Side-chain recognition between a minibinder and polymerase III gamma/tau

The target is the bacterial polymerase III subunit gamma and tau protein, or possibly one domain of it.

Target sequence: MDETTWNKILSNIKPISPSIEALLRSSQLKNLDGDKLKLAVYYKFHKDKLEENKNKKLIEDSILSILSKQITIEIGLVDVPAKSELTESLNQNIMTAAEEIFQ

Starting binder sequence: SRELLRALSRLLEAVLAEQRRELAKPGVDPGEVFYSAVKKMGEIAAYFLSRAEDPEEKAKILDRTNEAAKRAMNIVERAVQ

Folding the sequences together gives this model.
């Protein structure tokens, strides 16, 4: 699924639930495998929120509207963060974020 | 160590405080503010996990970060109601 299609799906959700749109925007779009759209989040509470029946239905209805296919979302939980991705640039991001917070 | 967890908690609280301040501004996009908060929490968690000495300390860091992420979601939900 390309980014343009994903953005159309999100734009249908935003007027109904800005908080769910925000949560989806912060998630990782993994792949579309047949009838299943795989997403990943870092936090258990966020996974639980997306899996609530009303929210799951909202997302799947928006996908149906854009893709004309009934697709089930699957929410995975990934470790935060991947150790191999922790580099000198990430340490700089932490320091920059701390400066923004306290400035 | 105990000092590490205190620093973590102070940084996570600062992110949440900034989220509240940003959401109070007129014309702000709540989704952008929430995304920024979640991203900062992830970066903070990565920093503290790289400094953790053992699995118990890593578990505490993850637990506190997850609790902050829950609070960030509650904050944005209240702001858009």
């Amino acid at each position: 699924m390309d980014e343009t299609t994903w953005n159309k799906i999100l734009s249908n959700i935003k007027p109904i639930s800005p908080s769910i749109e925000a949560l989806l925007r912060s998630s990782q779009l993994k792949n579309l495998d047949g009838d299943k759209l795989k997403l990943a989040v870092y936090y258990k509470f966020h996974k639980d929120k997306l899996e609530e029946n009303k929210n799951k239905k909202l997302i799947e209805d928006s996908i149906l509207s854009i893709l004309s296919k009934q697709i089930t979302i699957e929410i995975g939980l990934v470790d935060v963060p991947a150790k191999s991705e922790l580099t000198e640039s990430l340490n700089q991001n932490i320091m920059t974020a701390a400066e923004e917070i306290f400035q | 160590s105990r000092e590490l967890l205190r620093a973590l908690s102070r940084l996570l609280e600062a992110v949440l405080a900034e989220q509240r301040r940003e959401l109070a501004k007129p014309g702000v996009d709540p989704g952008e503010v929430f995304y920024s908060a979640v991203k900062k929490m992830g970066e903070i968690a990565a920093y503290f996990l790289s400094r953790a000495e053992d699995p118990e300390e890593k578990a505490k860091i993850l637990d506190r970060t997850n609790e902050a992420a829950k609070r960030a979601m509650n904050i944005v939900e209240r702001a858009v109601q």

All structures and outcomes here are computed, with each verdict resting on a model's assessment of the interface and not on an experiment.

The first design, Y35F + T65S, is predicted to be harmless but no better, so the starting sequence remains the working design. In the binder's second helix, F35 rests against target S26 as the tyrosine did, suggesting that the hydroxyl adds little in this pose. In the third helix, the smaller S65 gives up most of threonine's contact with target Y43.

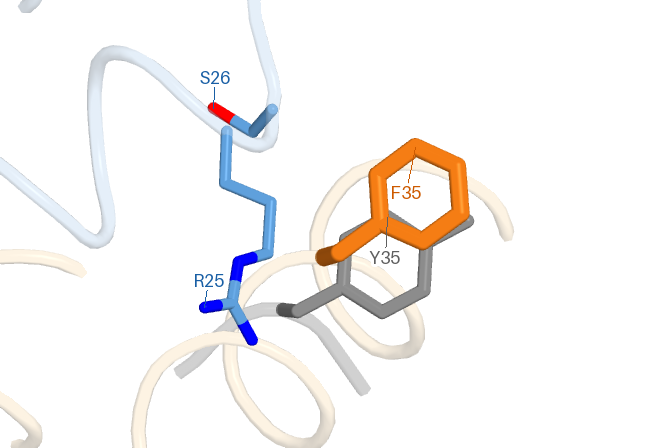
Y35F is shown with the old side chain in gray, the new one in orange, and target R25 and S26 in blue. These views use one predicted model apiece and draw its polar contacts as dashes; the text counts only contacts that most of the models share.

V38K ranks far worse. Binder V38, in the second helix, lies against the ring of target Y43, and with lysine there the model cannot place the binder reliably. A long, charged side chain probably fits poorly where a compact hydrophobic one sat.

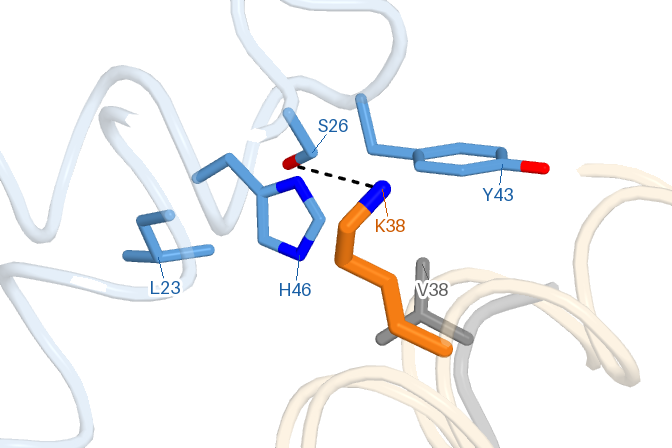
V38K is shown with target L23, S26, Y43 and H46.

G31R + M73S is predicted to impair binding severely, and it yields no dependable pose. Binder G31 only grazed target A22 and R25, whereas M73, in the third helix, reached target S19, L23, F45 and K49. Serine would leave much of that space empty, although crowding by the new arginine could also be responsible.

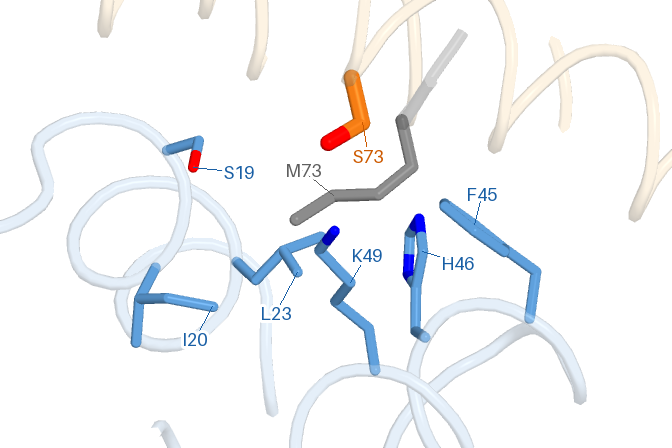
M73S appears among target S19, I20, L23, F45, H46 and K49.

R51K + V76F is expected to hurt, and the binder's placement becomes uncertain. Binder R51, in the second helix, had no consistent partner, and V76, in the third, only brushed target S19. These sparse contacts do not explain the result.

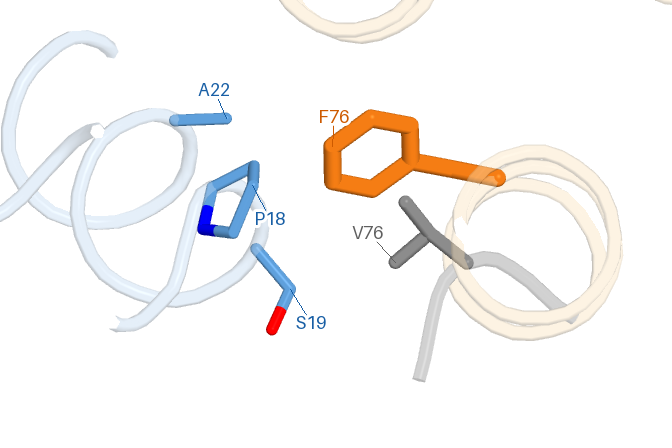
V76F is drawn beside target P18, S19 and A22.

M73L is predicted to improve binding greatly and becomes the working design. Leucine keeps methionine's contacts with target F45 and K49, leaves S19 and L23, and adds H46. Its branched, less flexible side chain may fit this aromatic patch more snugly. Elsewhere, binder E18 and E43 gain hydrogen bonds to target N91 and S89, and the backbones of binder A46 and target K83 form another, while binder D29 loses its salt bridge to target K14. The benefit may therefore be spread across the interface.

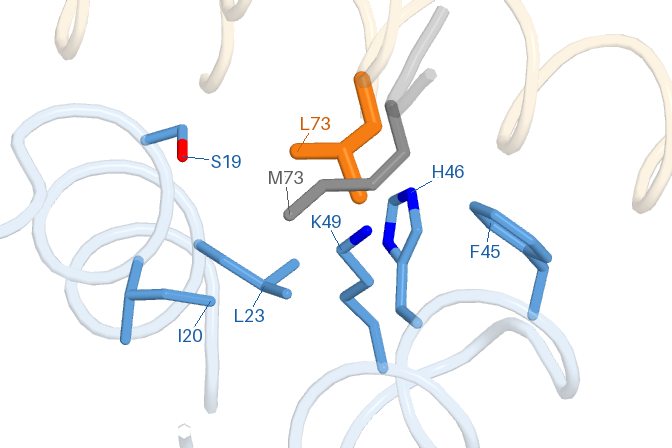
M73L is shown with target S19, I20, L23, F45, H46 and K49.

M41V + N66Y ranks far worse than this new working design and cannot be placed with confidence. Binder N66, in the third helix, hydrogen-bonded to the backbone of target K44 and F45, while M41 scarcely met target Y43. A bulky tyrosine is unlikely to reproduce the short amide's bonding geometry, but the two mutations cannot be judged apart.

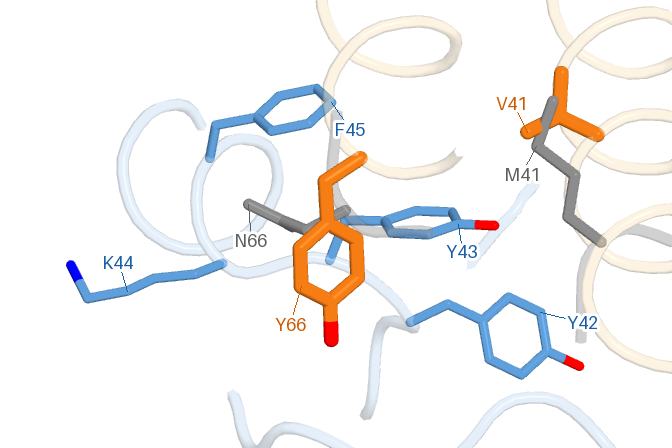
N66Y and M41V appear with target Y42, Y43, K44 and F45.

Y35N + S50N ranks about level and is not kept. Binder N35 still lies against target S26, but N50, farther along the second helix, loses serine's hydrogen bond to the backbone of target K83. Hydrogen bonds to target N91 and T87 also go, perhaps offset by new packing of binder V38 and E43 against target S26 and L86.

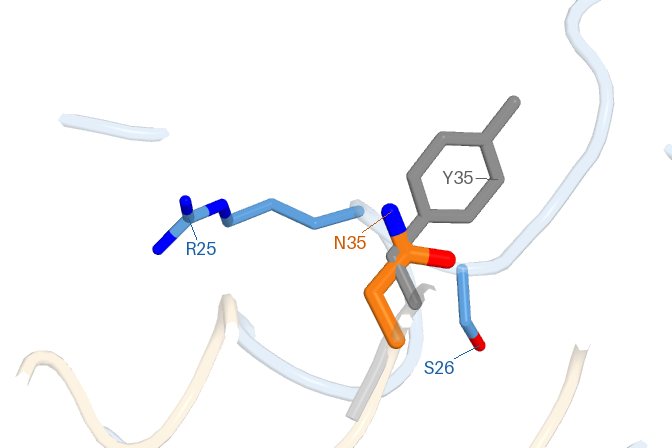
Y35N is drawn beside target R25 and S26.

A69M is expected to help, and it joins M73L in the working design. This third-helix position contacts target Y43 and H46 before and after, although its backbone hydrogen bond to H46 disappears. Methionine plausibly covers the two rings more fully than a methyl group can. The salt bridges also rearrange: binder D29 and E32 both gain target K14, D29 releases target R25, and E32 comes near the like charge of target E21.

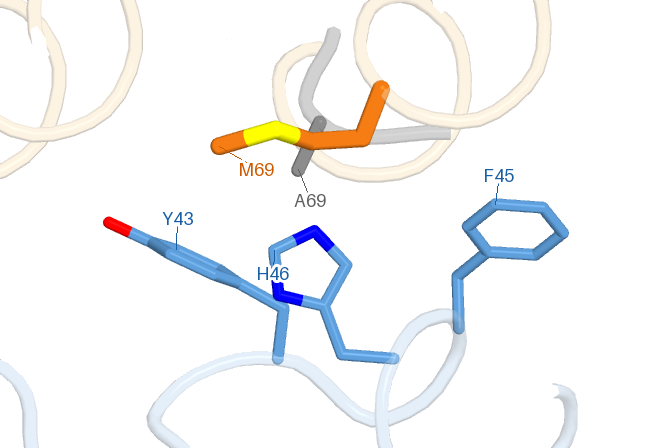
A69M is shown with target Y43, F45 and H46.

A45L is predicted to be very harmful. The alanine, in the binder's second helix, hardly reached target Y43, whereas leucine presses against both Y43 and V80. However, binder T65 loses its contact with that tyrosine, and binder N66 loses its hydrogen bond to the backbone of target K44. The added bulk seems to make local contacts at the expense of those from the third helix.

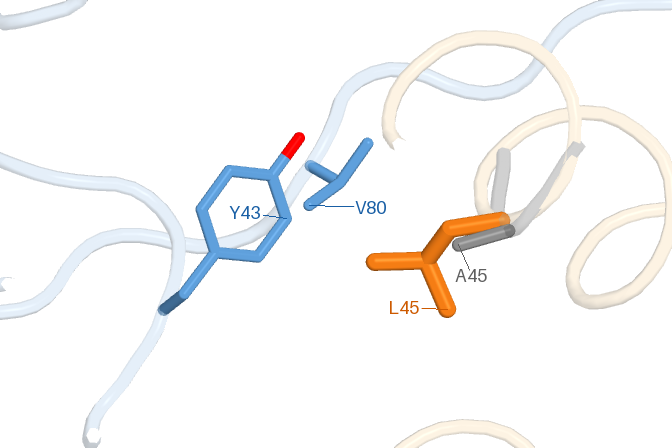
A45L appears beside target Y43 and V80.

G42M is predicted to be harmless, with no advantage to carry forward. Where the second-helix glycine had little contact with target Y43, M42 packs against it and makes a backbone hydrogen bond. Binder A45 and L62 also meet that tyrosine, while binder E77 loses a hydrogen bond to target S19. Extra contacts alone do not ensure a better rank.

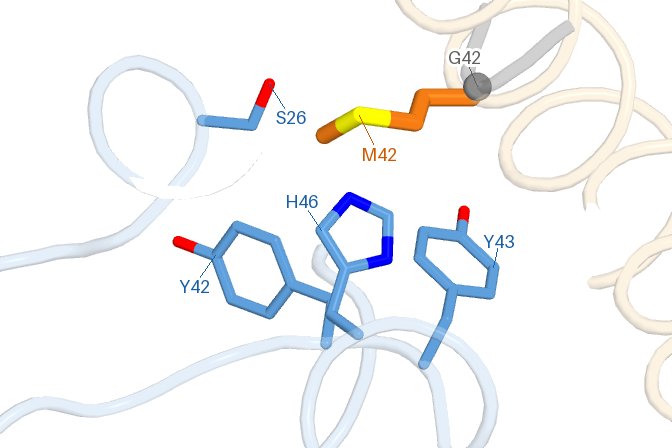
G42M is drawn with target S26, Y42, Y43 and H46.

Y35R is expected to hurt badly. In the working design, binder Y35 now spans target A22, R25 and S26, and arginine retains only R25, which shares its positive charge. Binder E32 also loses its salt bridges to target K14 and R25, and binder F34 leaves target S19. The earlier tolerance at position 35 may reflect poses in which the ring lay against S26 alone.

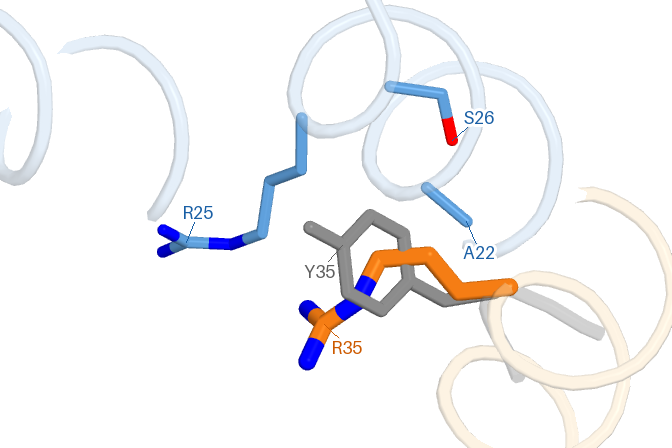
Y35R is shown with target A22, R25 and S26.

Y35Q + L62M ranks worse. Binder Q35 stays against target R25 and hydrogen-bonds to its backbone, but gives up A22 and S26, and the salt bridge from binder E32 to target K14 breaks again. In the third helix, M62 gains packing against target Y43 and V80. Losing the ring may outweigh these gains, though neither mutation is tested alone.

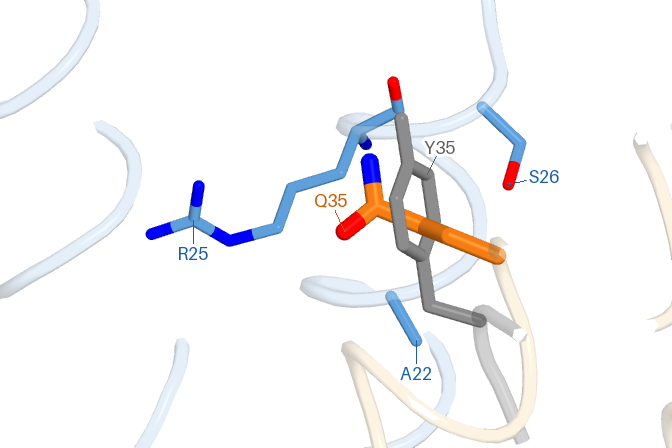
Y35Q appears beside target A22, R25 and S26.

E43S is predicted to impair binding. Binder E43, in the second helix, lay along target K83 and T87 and hydrogen-bonded to T87, while serine finds no lasting partner. The pose shifts, separating binder K40 from target L90 and binder S50 from the backbone of target K83. Glutamate's combination of reach and a polar tip may help hold this region in register.

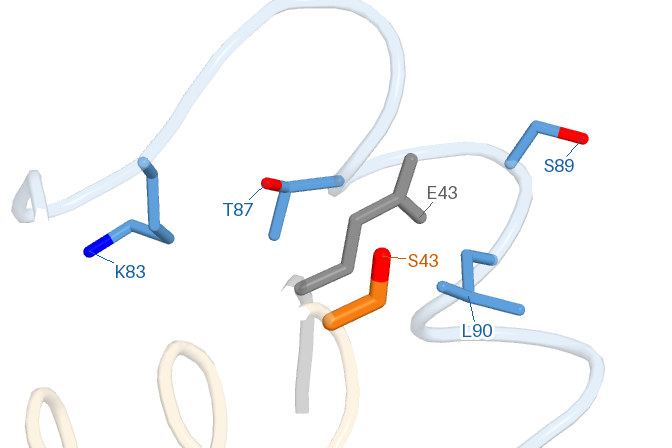
E43S is drawn with target K83, T87, S89 and L90.

Y35E ranks far worse. The glutamate forms a salt bridge with target R25, but no longer covers A22 or S26, and binder E32 loses its bridges to target K14 and R25. The new charge pair appears to replace an existing one while sacrificing the ring's broad contact.

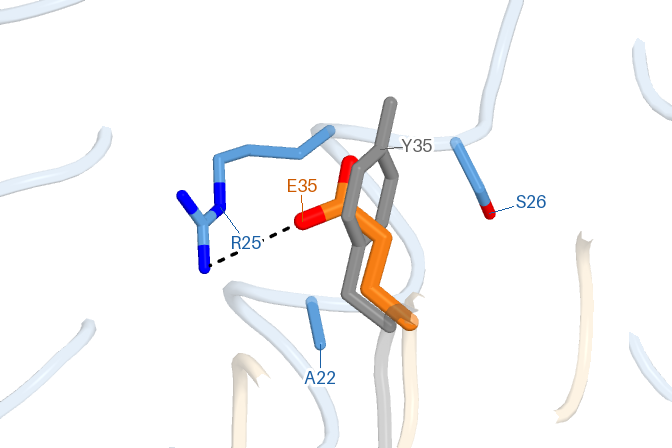
Y35E is shown beside target A22, R25 and S26.

A46L is expected to make little difference and is not adopted. The second-helix alanine skimmed target V80, P81 and K83, and leucine settles against V80 in a shifted pose. Binder F34 and Y47 gain target F45 and I94, while binder K40 and E43 lose target L90 and T87. The exchange seems roughly even.

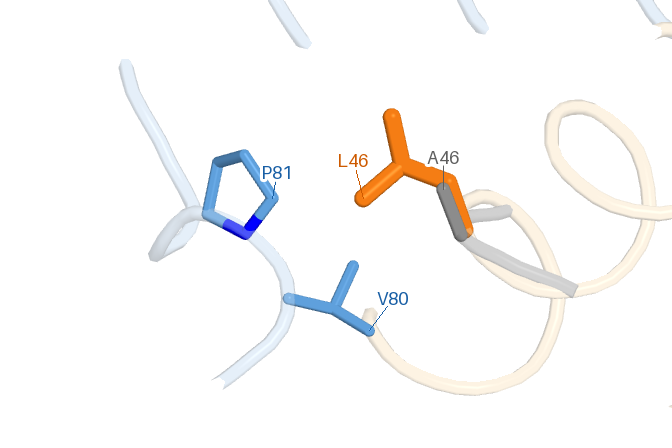
A46L appears with target V80 and P81, with the old binder laid onto the new pose.

Y35L is predicted to be strongly harmful. Leucine retains target R25 and S26 but misses A22. Once more, binder E32 parts from target K14 and binder F34 from target S19. Hydrophobic character alone is apparently insufficient in this working design, where tyrosine's long, flat shape may also support neighboring contacts.

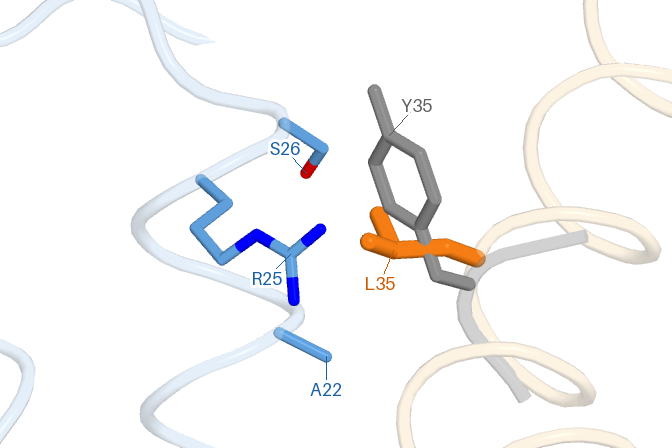
Y35L is drawn with target A22, R25 and S26.

A14M + E77T is expected to hurt greatly, and no reliable pose emerges. Binder A14, in the first helix, made only glancing contact with target I94, while E77, in the third, hydrogen-bonded to target S19. That bond also vanished with G42M at no net cost, so its loss is an incomplete explanation. Crowding by methionine or threonine's weaker preference for helices could contribute.

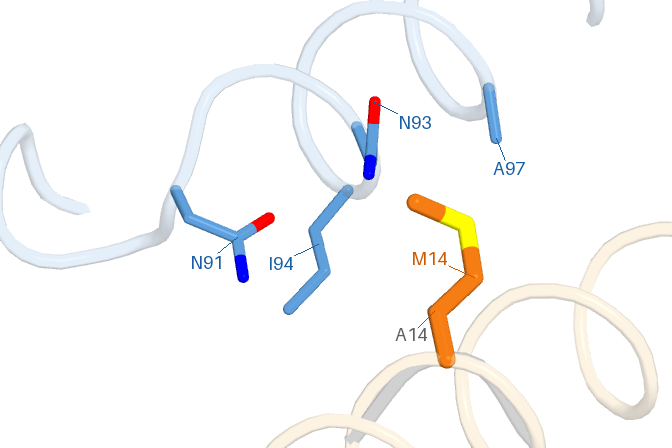
A14M is shown with target N91, N93, I94 and A97, with the variant laid onto the earlier design's pose.

E43Y ranks worse. The binder's new tyrosine reaches target L90 but abandons glutamate's contacts with K83 and T87. Binder Y47 leaves target L86, and binder S50 loses its hydrogen bond to the backbone of target K83. Both a small and a large replacement break that bond, suggesting that glutamate contributes more than size.

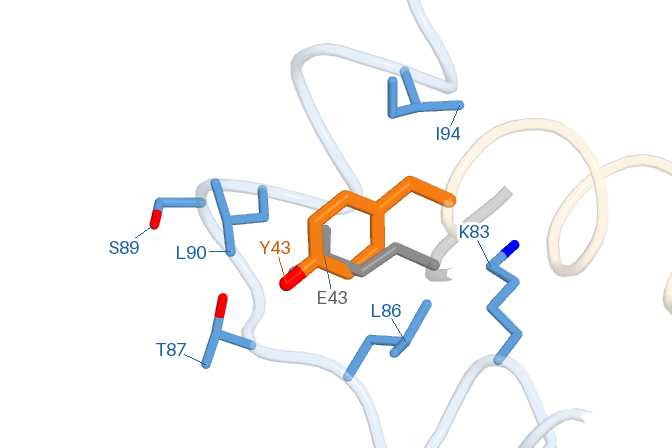
E43Y appears among target K83, L86, T87, S89, L90 and I94.

E32D + K70Y is predicted to be helpful, and both mutations enter the working design. The shorter D32, in the second helix, keeps the salt bridges to target K14 and R25 without lying close to target E21. In the third helix, Y70 keeps lysine's contact with target F45 and adds K49. Binder F34 also gains target F45, and binder G42 and A45 engage target Y43. Reduced repulsion and better aromatic packing are both plausible causes, and their shares cannot be separated.

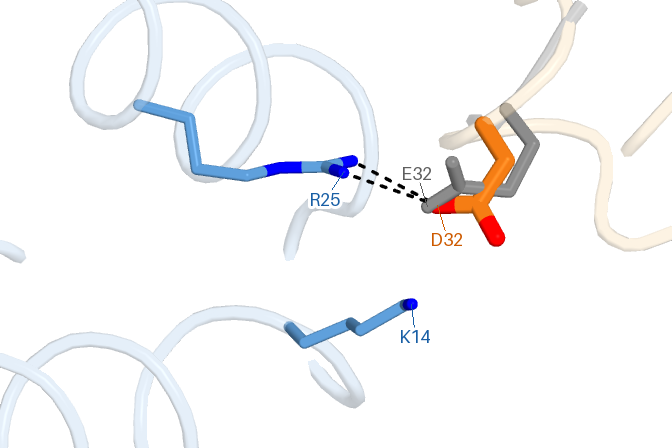
E32D is drawn beside target K14 and R25.

This design, carrying E32D + A69M + K70Y + M73L, is the best overall. It ranks far better than the start, and its interface is predicted with confidence.

Final binder sequence: SRELLRALSRLLEAVLAEQRRELAKPGVDPGDVFYSAVKKMGEIAAYFLSRAEDPEEKAKILDRTNEAMYRALNIVERAVQ

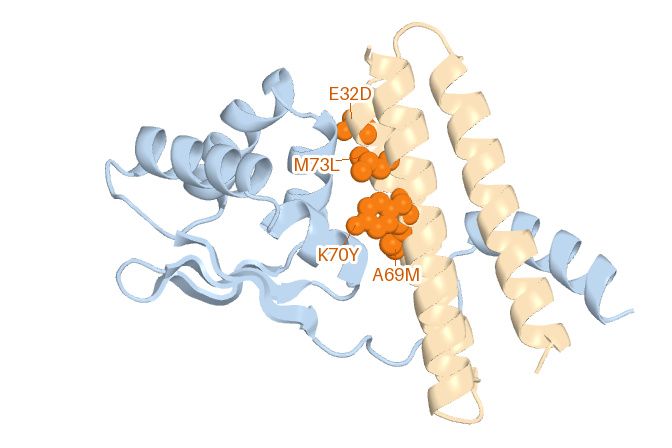
The whole final complex is shown with the target in pale blue, the binder in pale orange, and side chains that differ from the start as orange spheres.

The predictions favor a binder that covers target Y43, F45, H46 and K49 with well-fitted hydrophobic side chains. Leucine at binder position 73 and methionine at 69 have the most direct support, while tyrosine at 70 is supported only together with D32. Nearby, they favor keeping a compact hydrophobic residue at binder position 38, a small one at 45 and, on evidence from a paired mutation, an asparagine at 66 to bond with the target backbone. Extra bulk at binder positions 42 and 46 is tolerated without reward.

On the flanks, the predictions favor an acidic residue at binder position 32 facing target K14 and R25, tyrosine at 35 once it spans target A22, R25 and S26, and glutamate at 43 beside target K83. The binder changes to avoid are lysine at 38, leucine at 45, serine or tyrosine at 43, and charged or aliphatic replacements for a well-seated Y35. Against this target, a new contact is expected to help only when it is worth more than the contacts it displaces.